A proline, set in a loop just before a run of hydrophobic strand residues, is the landmark of this site on large ribosomal subunit protein bL12 from Vesicomyosocius okutanii subsp. Calyptogena okutanii. The binder is a nanobody. All the structures here are computed, and every gain, loss or tie is an estimate rather than a measurement.

Target sequence: MAKLTNEDILNAIADMSVIDVVELVSAMEEKFGVSATAVTPVAVVADVDNTVVEKDEFDIMLTSFGEKKVAVIKAVRSITGLGLKESKDMVESAPVVIKESASKIEAEDIERQLKEVGASVELK

Starting nanobody: QVQLVESGGGLVQAGGSLRLSCAASESLSNLAQVGWFRQAPGPEREFVATILLRKDDEYYRNSVKGRFTISRDNAKNTVYLQMNNMKPEDTAVYYCAAIEKDRYKGYYIFSYWGQGTQVTVSS

Backbone model:
Amino acid sequence: MAKLTNEDILNAIADMSVIDVVELVSAMEEKFGVSATAVTPVAVVADVDNTVVEKDEFDIMLTSFGEKKVAVIKAVRSITGLGLKESKDMVESAPVVIKESASKIEAEDIERQLKEVGASVELK
Amino acid sequence: QVQLVESGGGLVQAGGSLRLSCAASESLSNLAQVGWFRQAPGPEREFVATILLRKDDEYYRNSVKGRFTISRDNAKNTVYLQMNNMKPEDTAVYYCAAIEKDRYKGYYIFSYWGQGTQVTVSS
Repeated sequence: MAKLTNEDILNAIADMSVIDVVELVSAMEEKFGVSATAVTPVAVVADVDNTVVEKDEFDIMLTSFGEKKVAVIKAVRSITGLGLKESKDMVESAPVVIKESASKIEAEDIERQLKEVGASVELK
Repeated sequence: QVQLVESGGGLVQAGGSLRLSCAASESLSNLAQVGWFRQAPGPEREFVATILLRKDDEYYRNSVKGRFTISRDNAKNTVYLQMNNMKPEDTAVYYCAAIEKDRYKGYYIFSYWGQGTQVTVSS
């Protein structure tokens, strides 16, 4: 049973062009379900005039509490740690921004939890 | 502390127009969102219109869409609600409310409310 060492992987990567490395990073992101854009500096991409930059910060907008207002209030309390009054006030104020500049993972998790209880949510 | 002062309410005939103003005591750049709510006789305030100040996204209650327009003037630290083609159903006390950026570390709520301005639409 042969195991790849870190050195074997580094040697293979050392023979790759910058474009090949970018493609490898994209494949790793898909395989591992994470974003590695913090490691691939924007400066490397600057020589390719590609203006499409993936968002990694999202504003979370509660657009409607739907049919299950009480369940949405409970979910907001669980997500935010706010008190009952503050959570009720937030939900009743929809459409309302509930958080700015959330990470993609956090924003999608919050969106999922709120949609599960019948709320409408937009990530901006 | 952010203070909000509404003005521009009053009596208008059905089909008429009014423009409400919400003057903030601080720069609008300190706010995440400003919204208009109204309360007719009944237990709860209802949403009318709101503007997200970061990107100028606007949201409207369905019953006022196409008739009401929210806007802002950064130089005057003021948010406006232009109300056109008004109906008796629009009669209410209108409140301006604001969300200050970063008040509850990472989560926002409407923390500042004006005193309200009466709008009455006669038929």

Numbering runs sequentially along each chain and follows no antibody scheme. The proline is target Pro95. Binder Phe47 and Tyr59 rest against it, while Gln33 hydrogen-bonds to the target backbone at Pro95 and Val97. In the binder's CDR3, residues 107 to 110 lie across the target's strand and neighbouring helices. In CDR2, Arg54 and Asp57 form salt bridges with target Asp59 and Lys124, respectively.

Every substitution is in the binder. Each variant is built on and compared with the reference, the best design so far, which is initially the starting nanobody.

With Ala32Ser and Asp57Asn, the modelled interaction gets weaker. In the reference, Ala32 in CDR1 only grazes target Val97 and Glu100, and Asp57 pairs with target Lys124. Neutral asparagine cannot keep that salt bridge, a possible cost, but the variant has no reliable pose and the two effects cannot be separated.

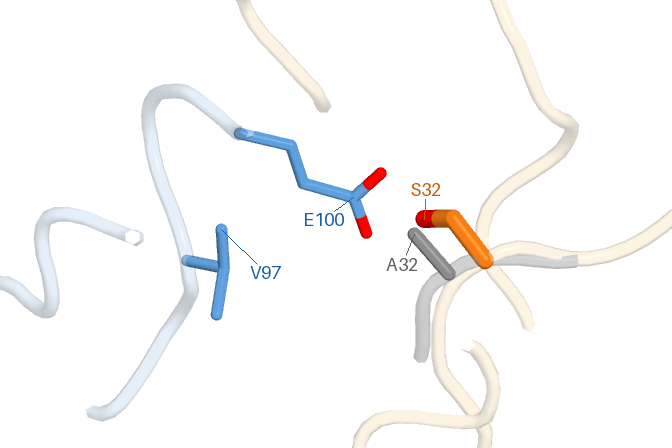
Ala32Ser near target Val97 and Glu100; in close-ups, the old side chain is gray, the new one orange and target residues blue. Here and below, any dashes link polar atoms that lie close in one sampled model; the text goes by what most predictions agree on, which may be fewer bonds.

Thr50Ile with Gly106Asp also weakens the modelled interaction. Both original residues are marginal contacts, Thr50 at target Pro95 and Gly106 at target Ile98 and Lys99. No dependable pose emerges, and such light contacts do not explain the loss.

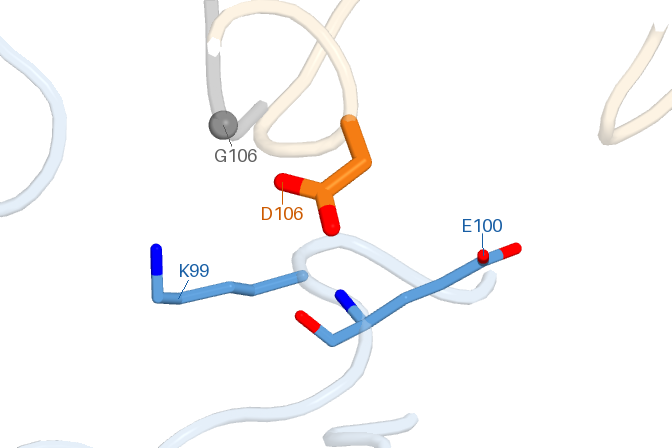
Gly106Asp near target Lys99 and Glu100.

Tyr107Pro and Tyr108Trp make the modelled interaction much weaker. Tyr107 normally lies against target Thr80 and Lys99. Tyr108 covers target Val97, Ile98 and Glu100, hydrogen-bonds to Glu100, and pairs backbone to backbone with Ile98. The variant's placement is uncertain. Proline may distort the backbone next to that pairing, or tryptophan may be too bulky.

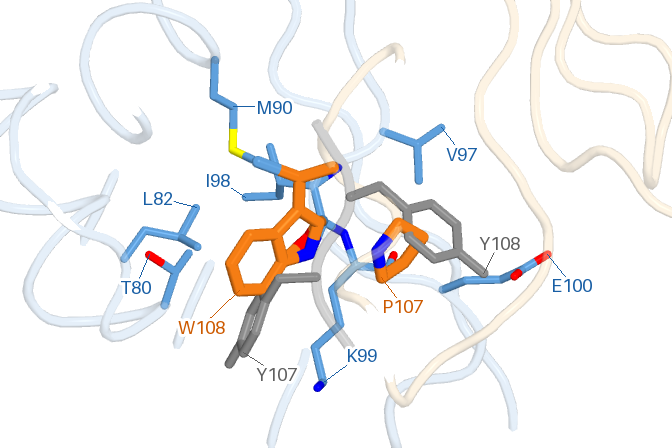
Tyr107Pro and Tyr108Trp with target Thr80, Met90 and Val97 to Glu100.

For Tyr108Arg with Phe110Glu, the modelled interaction is weaker. Phe110 sits on target Ser93 and Val96 in the reference, so two aromatic rings covering largely nonpolar surface give way to charges. Burying charge is generally costly, a plausible explanation, although no trustworthy pose is available to support it.

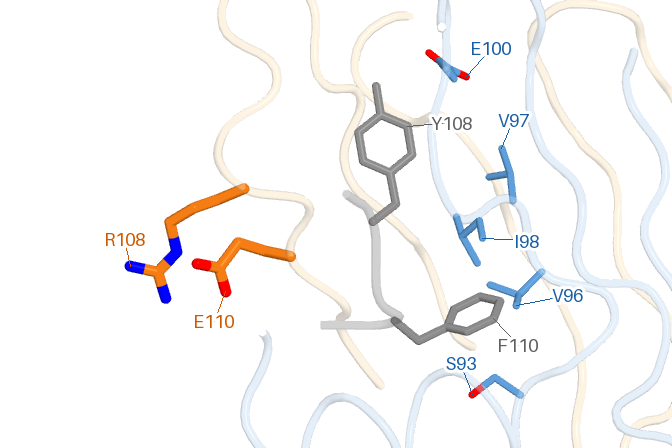
Tyr108Arg and Phe110Glu, laid onto the earlier pose, with target Ser93, Val96, Ile98 and Glu100.

Tyr107Met alone weakens the modelled interaction. The prediction no longer settles on a binding arrangement. Methionine is hydrophobic but flexible, which suggests that the surface at target Thr80 and Lys99 is better served by tyrosine's flat ring or its hydroxyl.

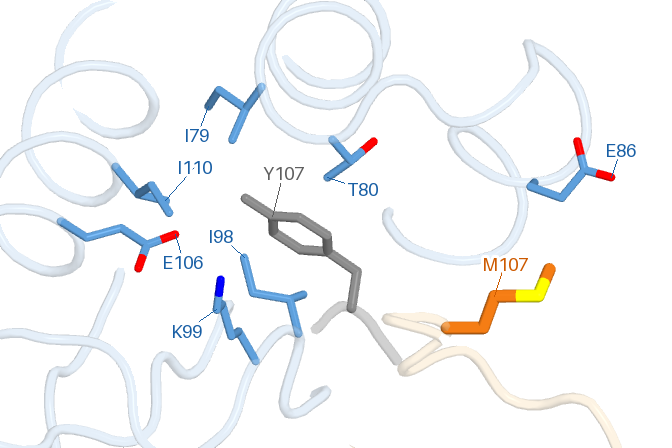
Tyr107Met, laid onto the earlier pose, with target Thr80, Lys99 and Glu106.

Ala32Leu leaves the modelled interaction essentially unchanged. Leucine now leans firmly on target Val97, and binder Tyr59 and Tyr108 gain packing on target Glu122 and Lys99, respectively. However, Tyr108 leaves Val97, binder Tyr104 leaves target Leu82, and binder Ile109 leaves target Glu86. Gains and losses appear to cancel, and the substitution is not kept.

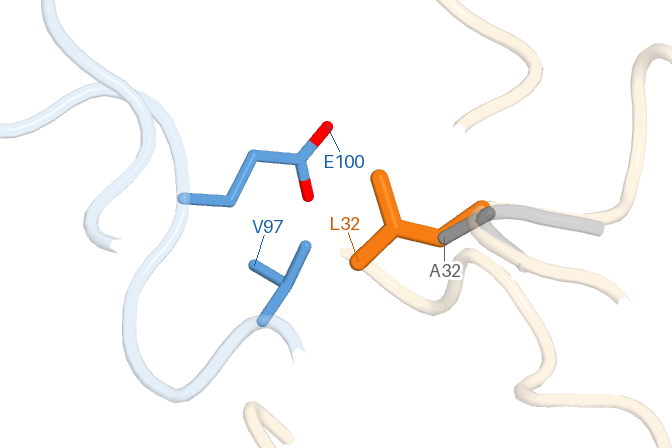
Ala32Leu beside target Val97 and Glu100.

With Tyr107Glu, the modelled interaction becomes much weaker. One might expect glutamate to pair with target Lys99, but no credible pose is found. The ring that covered target Thr80 and Lys99 is gone, and the new charge may be repelled by nearby target Glu106.

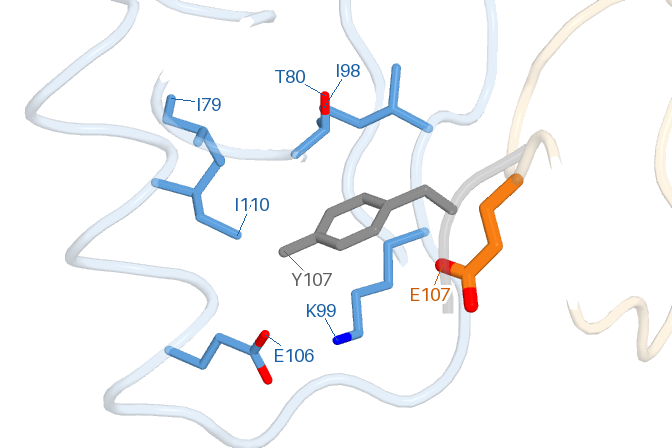
Tyr107Glu, laid onto the earlier pose, with target Thr80, Lys99 and Glu106.

Arg54Phe gives a weaker modelled interaction. Phenylalanine does find surface to cover, on target Asp59, Val97 and Glu100, but it gives up arginine's salt bridge to Asp59 and hydrogen bond to target Ser101. At this acidic patch, added packing seems a poor exchange for matched polar partners.

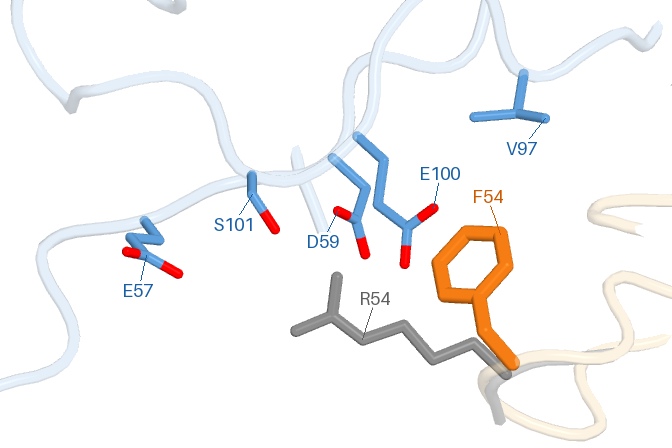
Arg54Phe with target Asp59, Val97, Glu100 and Ser101.

Under Tyr107Leu and Tyr108Ile, the modelled interaction weakens. Leu107 holds target Lys99 but loses Thr80. Ile108 touches target Met90 and Val97 through Glu100, yet the hydrogen bonds of Tyr108 disappear. Binder Arg54 gains a salt bridge to target Glu57, while binder Tyr104, Ile109 and Phe110 lose target Leu82, Glu86 and Val96, respectively. The aliphatic pair probably seats CDR3 less well, and the starting design remains the reference.

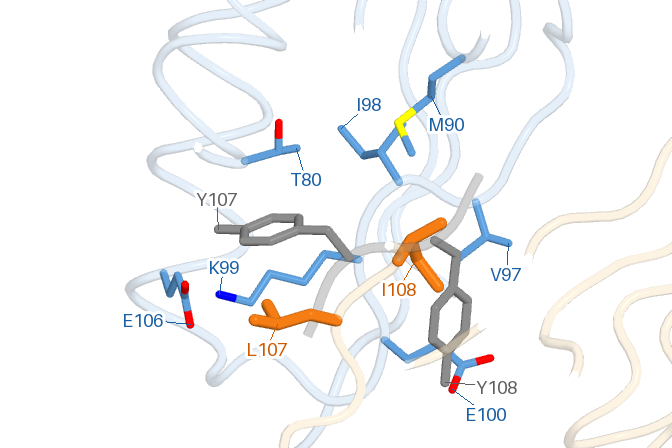
Tyr107Leu and Tyr108Ile with target Thr80, Met90 and Val97 to Glu100.

Arg54Ser with Tyr107Asn makes the modelled interaction weaker. The pose is unresolved, but serine cannot form a salt bridge to target Asp59, and asparagine offers little cover for target Thr80 and Lys99. Either could contribute, since other replacements at each position fare poorly on their own.

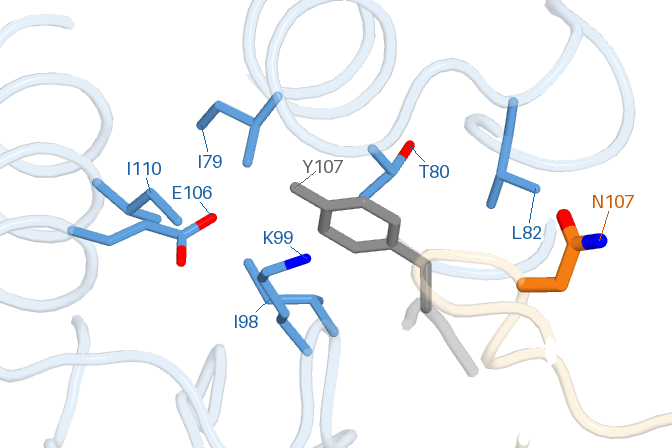
Tyr107Asn with target Thr80, Lys99 and Glu106.

Ile99Asp and Ile109Arg leave the modelled interaction far weaker. Binder Ile99 originally brushes target Val96 and Val97, and Ile109 rests on target Glu86 and Met90. Although arginine might in principle pair with Glu86, the prediction yields no firm pose. Charges beside the valines and methionine are a likely problem.

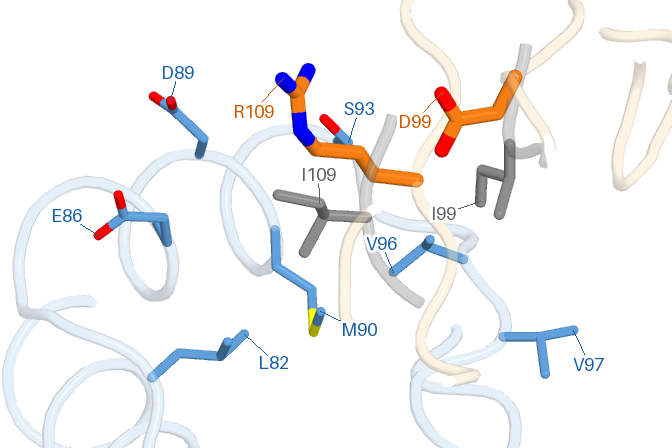
Ile99Asp and Ile109Arg with target Glu86, Met90, Val96 and Val97.

With Gln33Val alone, the modelled interaction gets much weaker. Glutamine lies on target Val96 and Val97 while hydrogen-bonding to the backbone of Pro95 and Val97. Valine's side chain cannot make those bonds, and the variant has no well-defined pose. The inference is that even a hydrophobic strand has backbone groups that need polar partners.

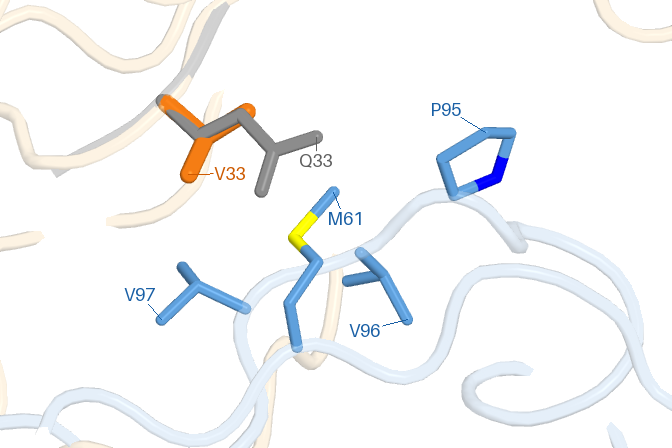
Gln33Val, laid onto the earlier pose, with target Pro95, Val96 and Val97.

Lys55Arg and Lys101Arg make the modelled interaction much stronger. The binder's lysines only skim target Lys124 and Glu100, respectively. Arg55 now packs against Lys124 and forms a salt bridge with target Asp59, despite the like charge of target Lys55 nearby. Arg101 lies along Glu100 and forms a salt bridge with it. Binder Tyr107 also gains a hydrogen bond to target Glu106, while Tyr104 loses target Leu82.

Charge is unchanged, so arginine's reach and broad guanidinium group may be what helps. Neither substitution can be credited alone, and both enter the new reference.

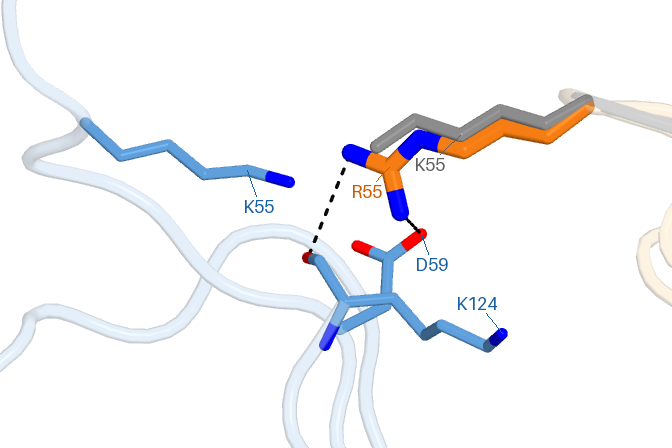
Lys55Arg with target Lys55, Asp59 and Lys124.

After Arg55Gln and Asp57Tyr, the modelled interaction is about the same. Both positions lose their salt bridges, but Gln55 hydrogen-bonds to target Lys55 and packs on Asp59 and Lys124, and Tyr57 covers target Met61, Glu122 and Lys124. The pose shifts: binder Tyr59 reaches target Thr63 and Tyr107 reaches Leu82 and Glu86, while Gln33 and Leu52 lose packing on Val97 and Phe37 leaves Ser93. This looks like an even trade, and the reference stays.

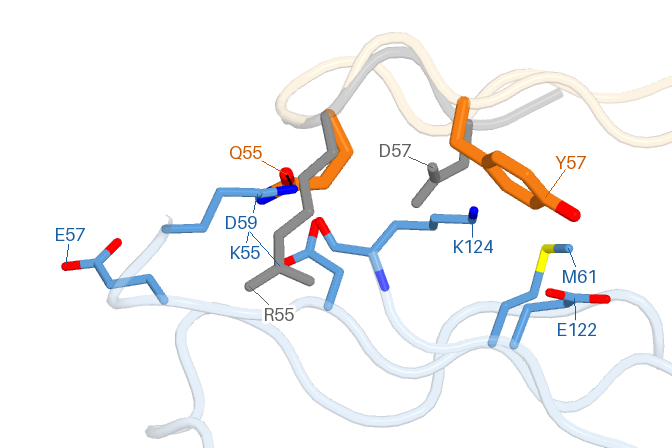
Arg55Gln and Asp57Tyr, with the old binder laid onto the new pose, near target Lys55, Asp59, Met61 and Lys124.

Ile109Tyr strengthens the modelled interaction. Tyrosine keeps isoleucine's contacts with target Glu86 and Met90 and extends to target Leu82. The longer side chain plausibly helps by covering more nonpolar surface, and this variant becomes the reference.

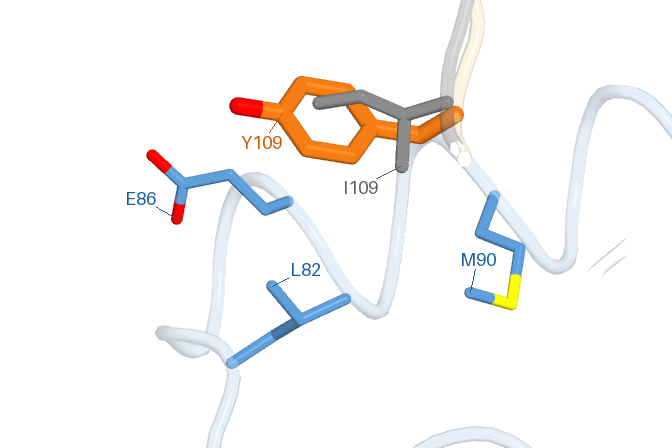
Ile109Tyr with target Leu82, Glu86 and Met90.

Tyr107Glu with Phe110Leu makes the modelled interaction far weaker. Glu107 holds no stable contact, where tyrosine lay on target Thr80, Ile98 and Lys99 and hydrogen-bonded to Glu106. Leu110 leaves target Ser93 and Val96 and merely grazes Glu86. Binder Ile99 gains Val96, but Leu52 and Tyr108 lose target Val97, and Tyr59 loses Pro95. Tyr107Glu is already damaging alone, so leucine's share is unknown.

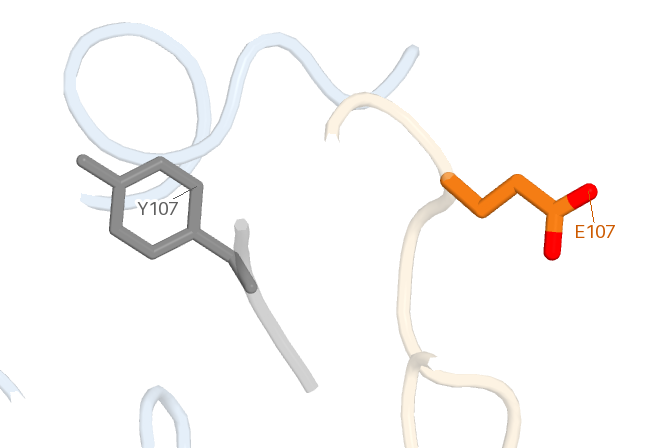
Tyr107Glu, with the old binder laid onto the new pose.

With Leu52Val and Gly106Arg, the modelled interaction gets stronger. The shorter Val52 keeps target Met61 but releases Val97. Arg106 makes a backbone hydrogen bond to target Lys99, which glycine hardly touched. Elsewhere, target Lys124 loses packing from binder Asp57 and a hydrogen bond from Tyr59, and binder Tyr108 loses its hydrogen bond to target Glu100. The new backbone bond may help secure CDR3, though the contacts only partly explain the gain. Both substitutions are carried forward.

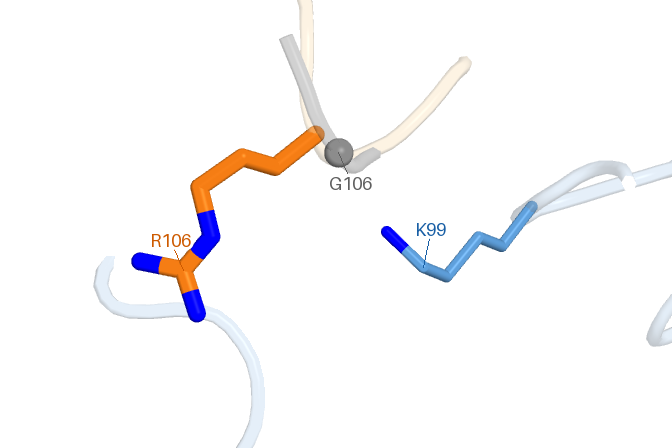
Gly106Arg beside target Lys99.

The reversion Tyr109Ile leaves the modelled interaction about level. Isoleucine keeps target Glu86 and Met90 and loses Leu82, while binder Tyr108 regains its hydrogen bond to target Glu100. That may be compensation, and it suggests that tyrosine's earlier advantage depends on its surroundings. The reference keeps Tyr109.

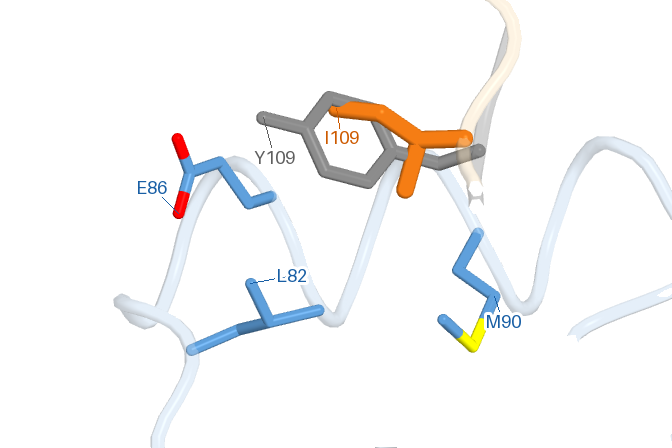
Tyr109Ile with target Leu82, Glu86 and Met90.

The best design overall carries Leu52Val, Lys55Arg, Lys101Arg, Gly106Arg and Ile109Tyr. Its modelled interaction is much stronger than that of the starting nanobody, and its interface is predicted with confidence.

Final nanobody: QVQLVESGGGLVQAGGSLRLSCAASESLSNLAQVGWFRQAPGPEREFVATIVLRRDDEYYRNSVKGRFTISRDNAKNTVYLQMNNMKPEDTAVYYCAAIERDRYKRYYYFSYWGQGTQVTVSS

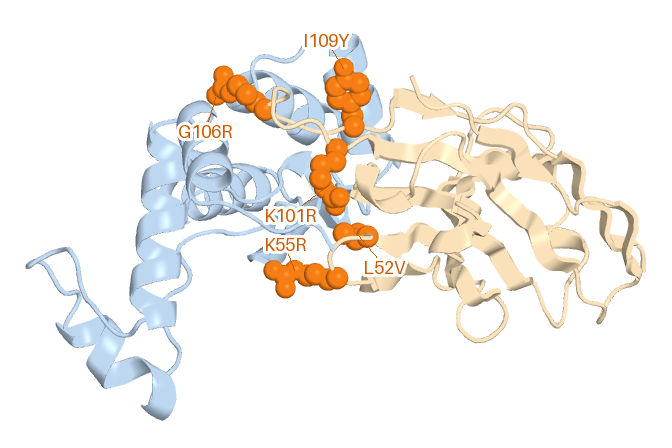
The final complex, with the target pale blue, the binder pale orange and the side chains that differ from the start as orange spheres.

For this target, the predictions favor a binder that meets the stretch from Pro95 to Lys99 with both packing and hydrogen bonds to its backbone. On the binder, that means glutamine at 33 and tyrosine at 107, the positions with the clearest evidence from single substitutions. Tyr108 and Phe110 are also worth keeping, though they are changed only in pairs. Position 109 takes tyrosine or isoleucine over target Met90.

Around this centre, the predictions favor arginine at binder position 54 facing target Asp59, and arginines at 55 and 101, as a pair, facing Asp59 and Glu100. Val52 with Arg106 is a further favorable pair, and Asp57 suits target Lys124, although Gln55 with Tyr57 does about as well as the charged arrangement. The changes to avoid are removing the amide at 33, replacing the ring at 107, trading the salt bridge at 54 for packing, and placing charges over the hydrophobic centre.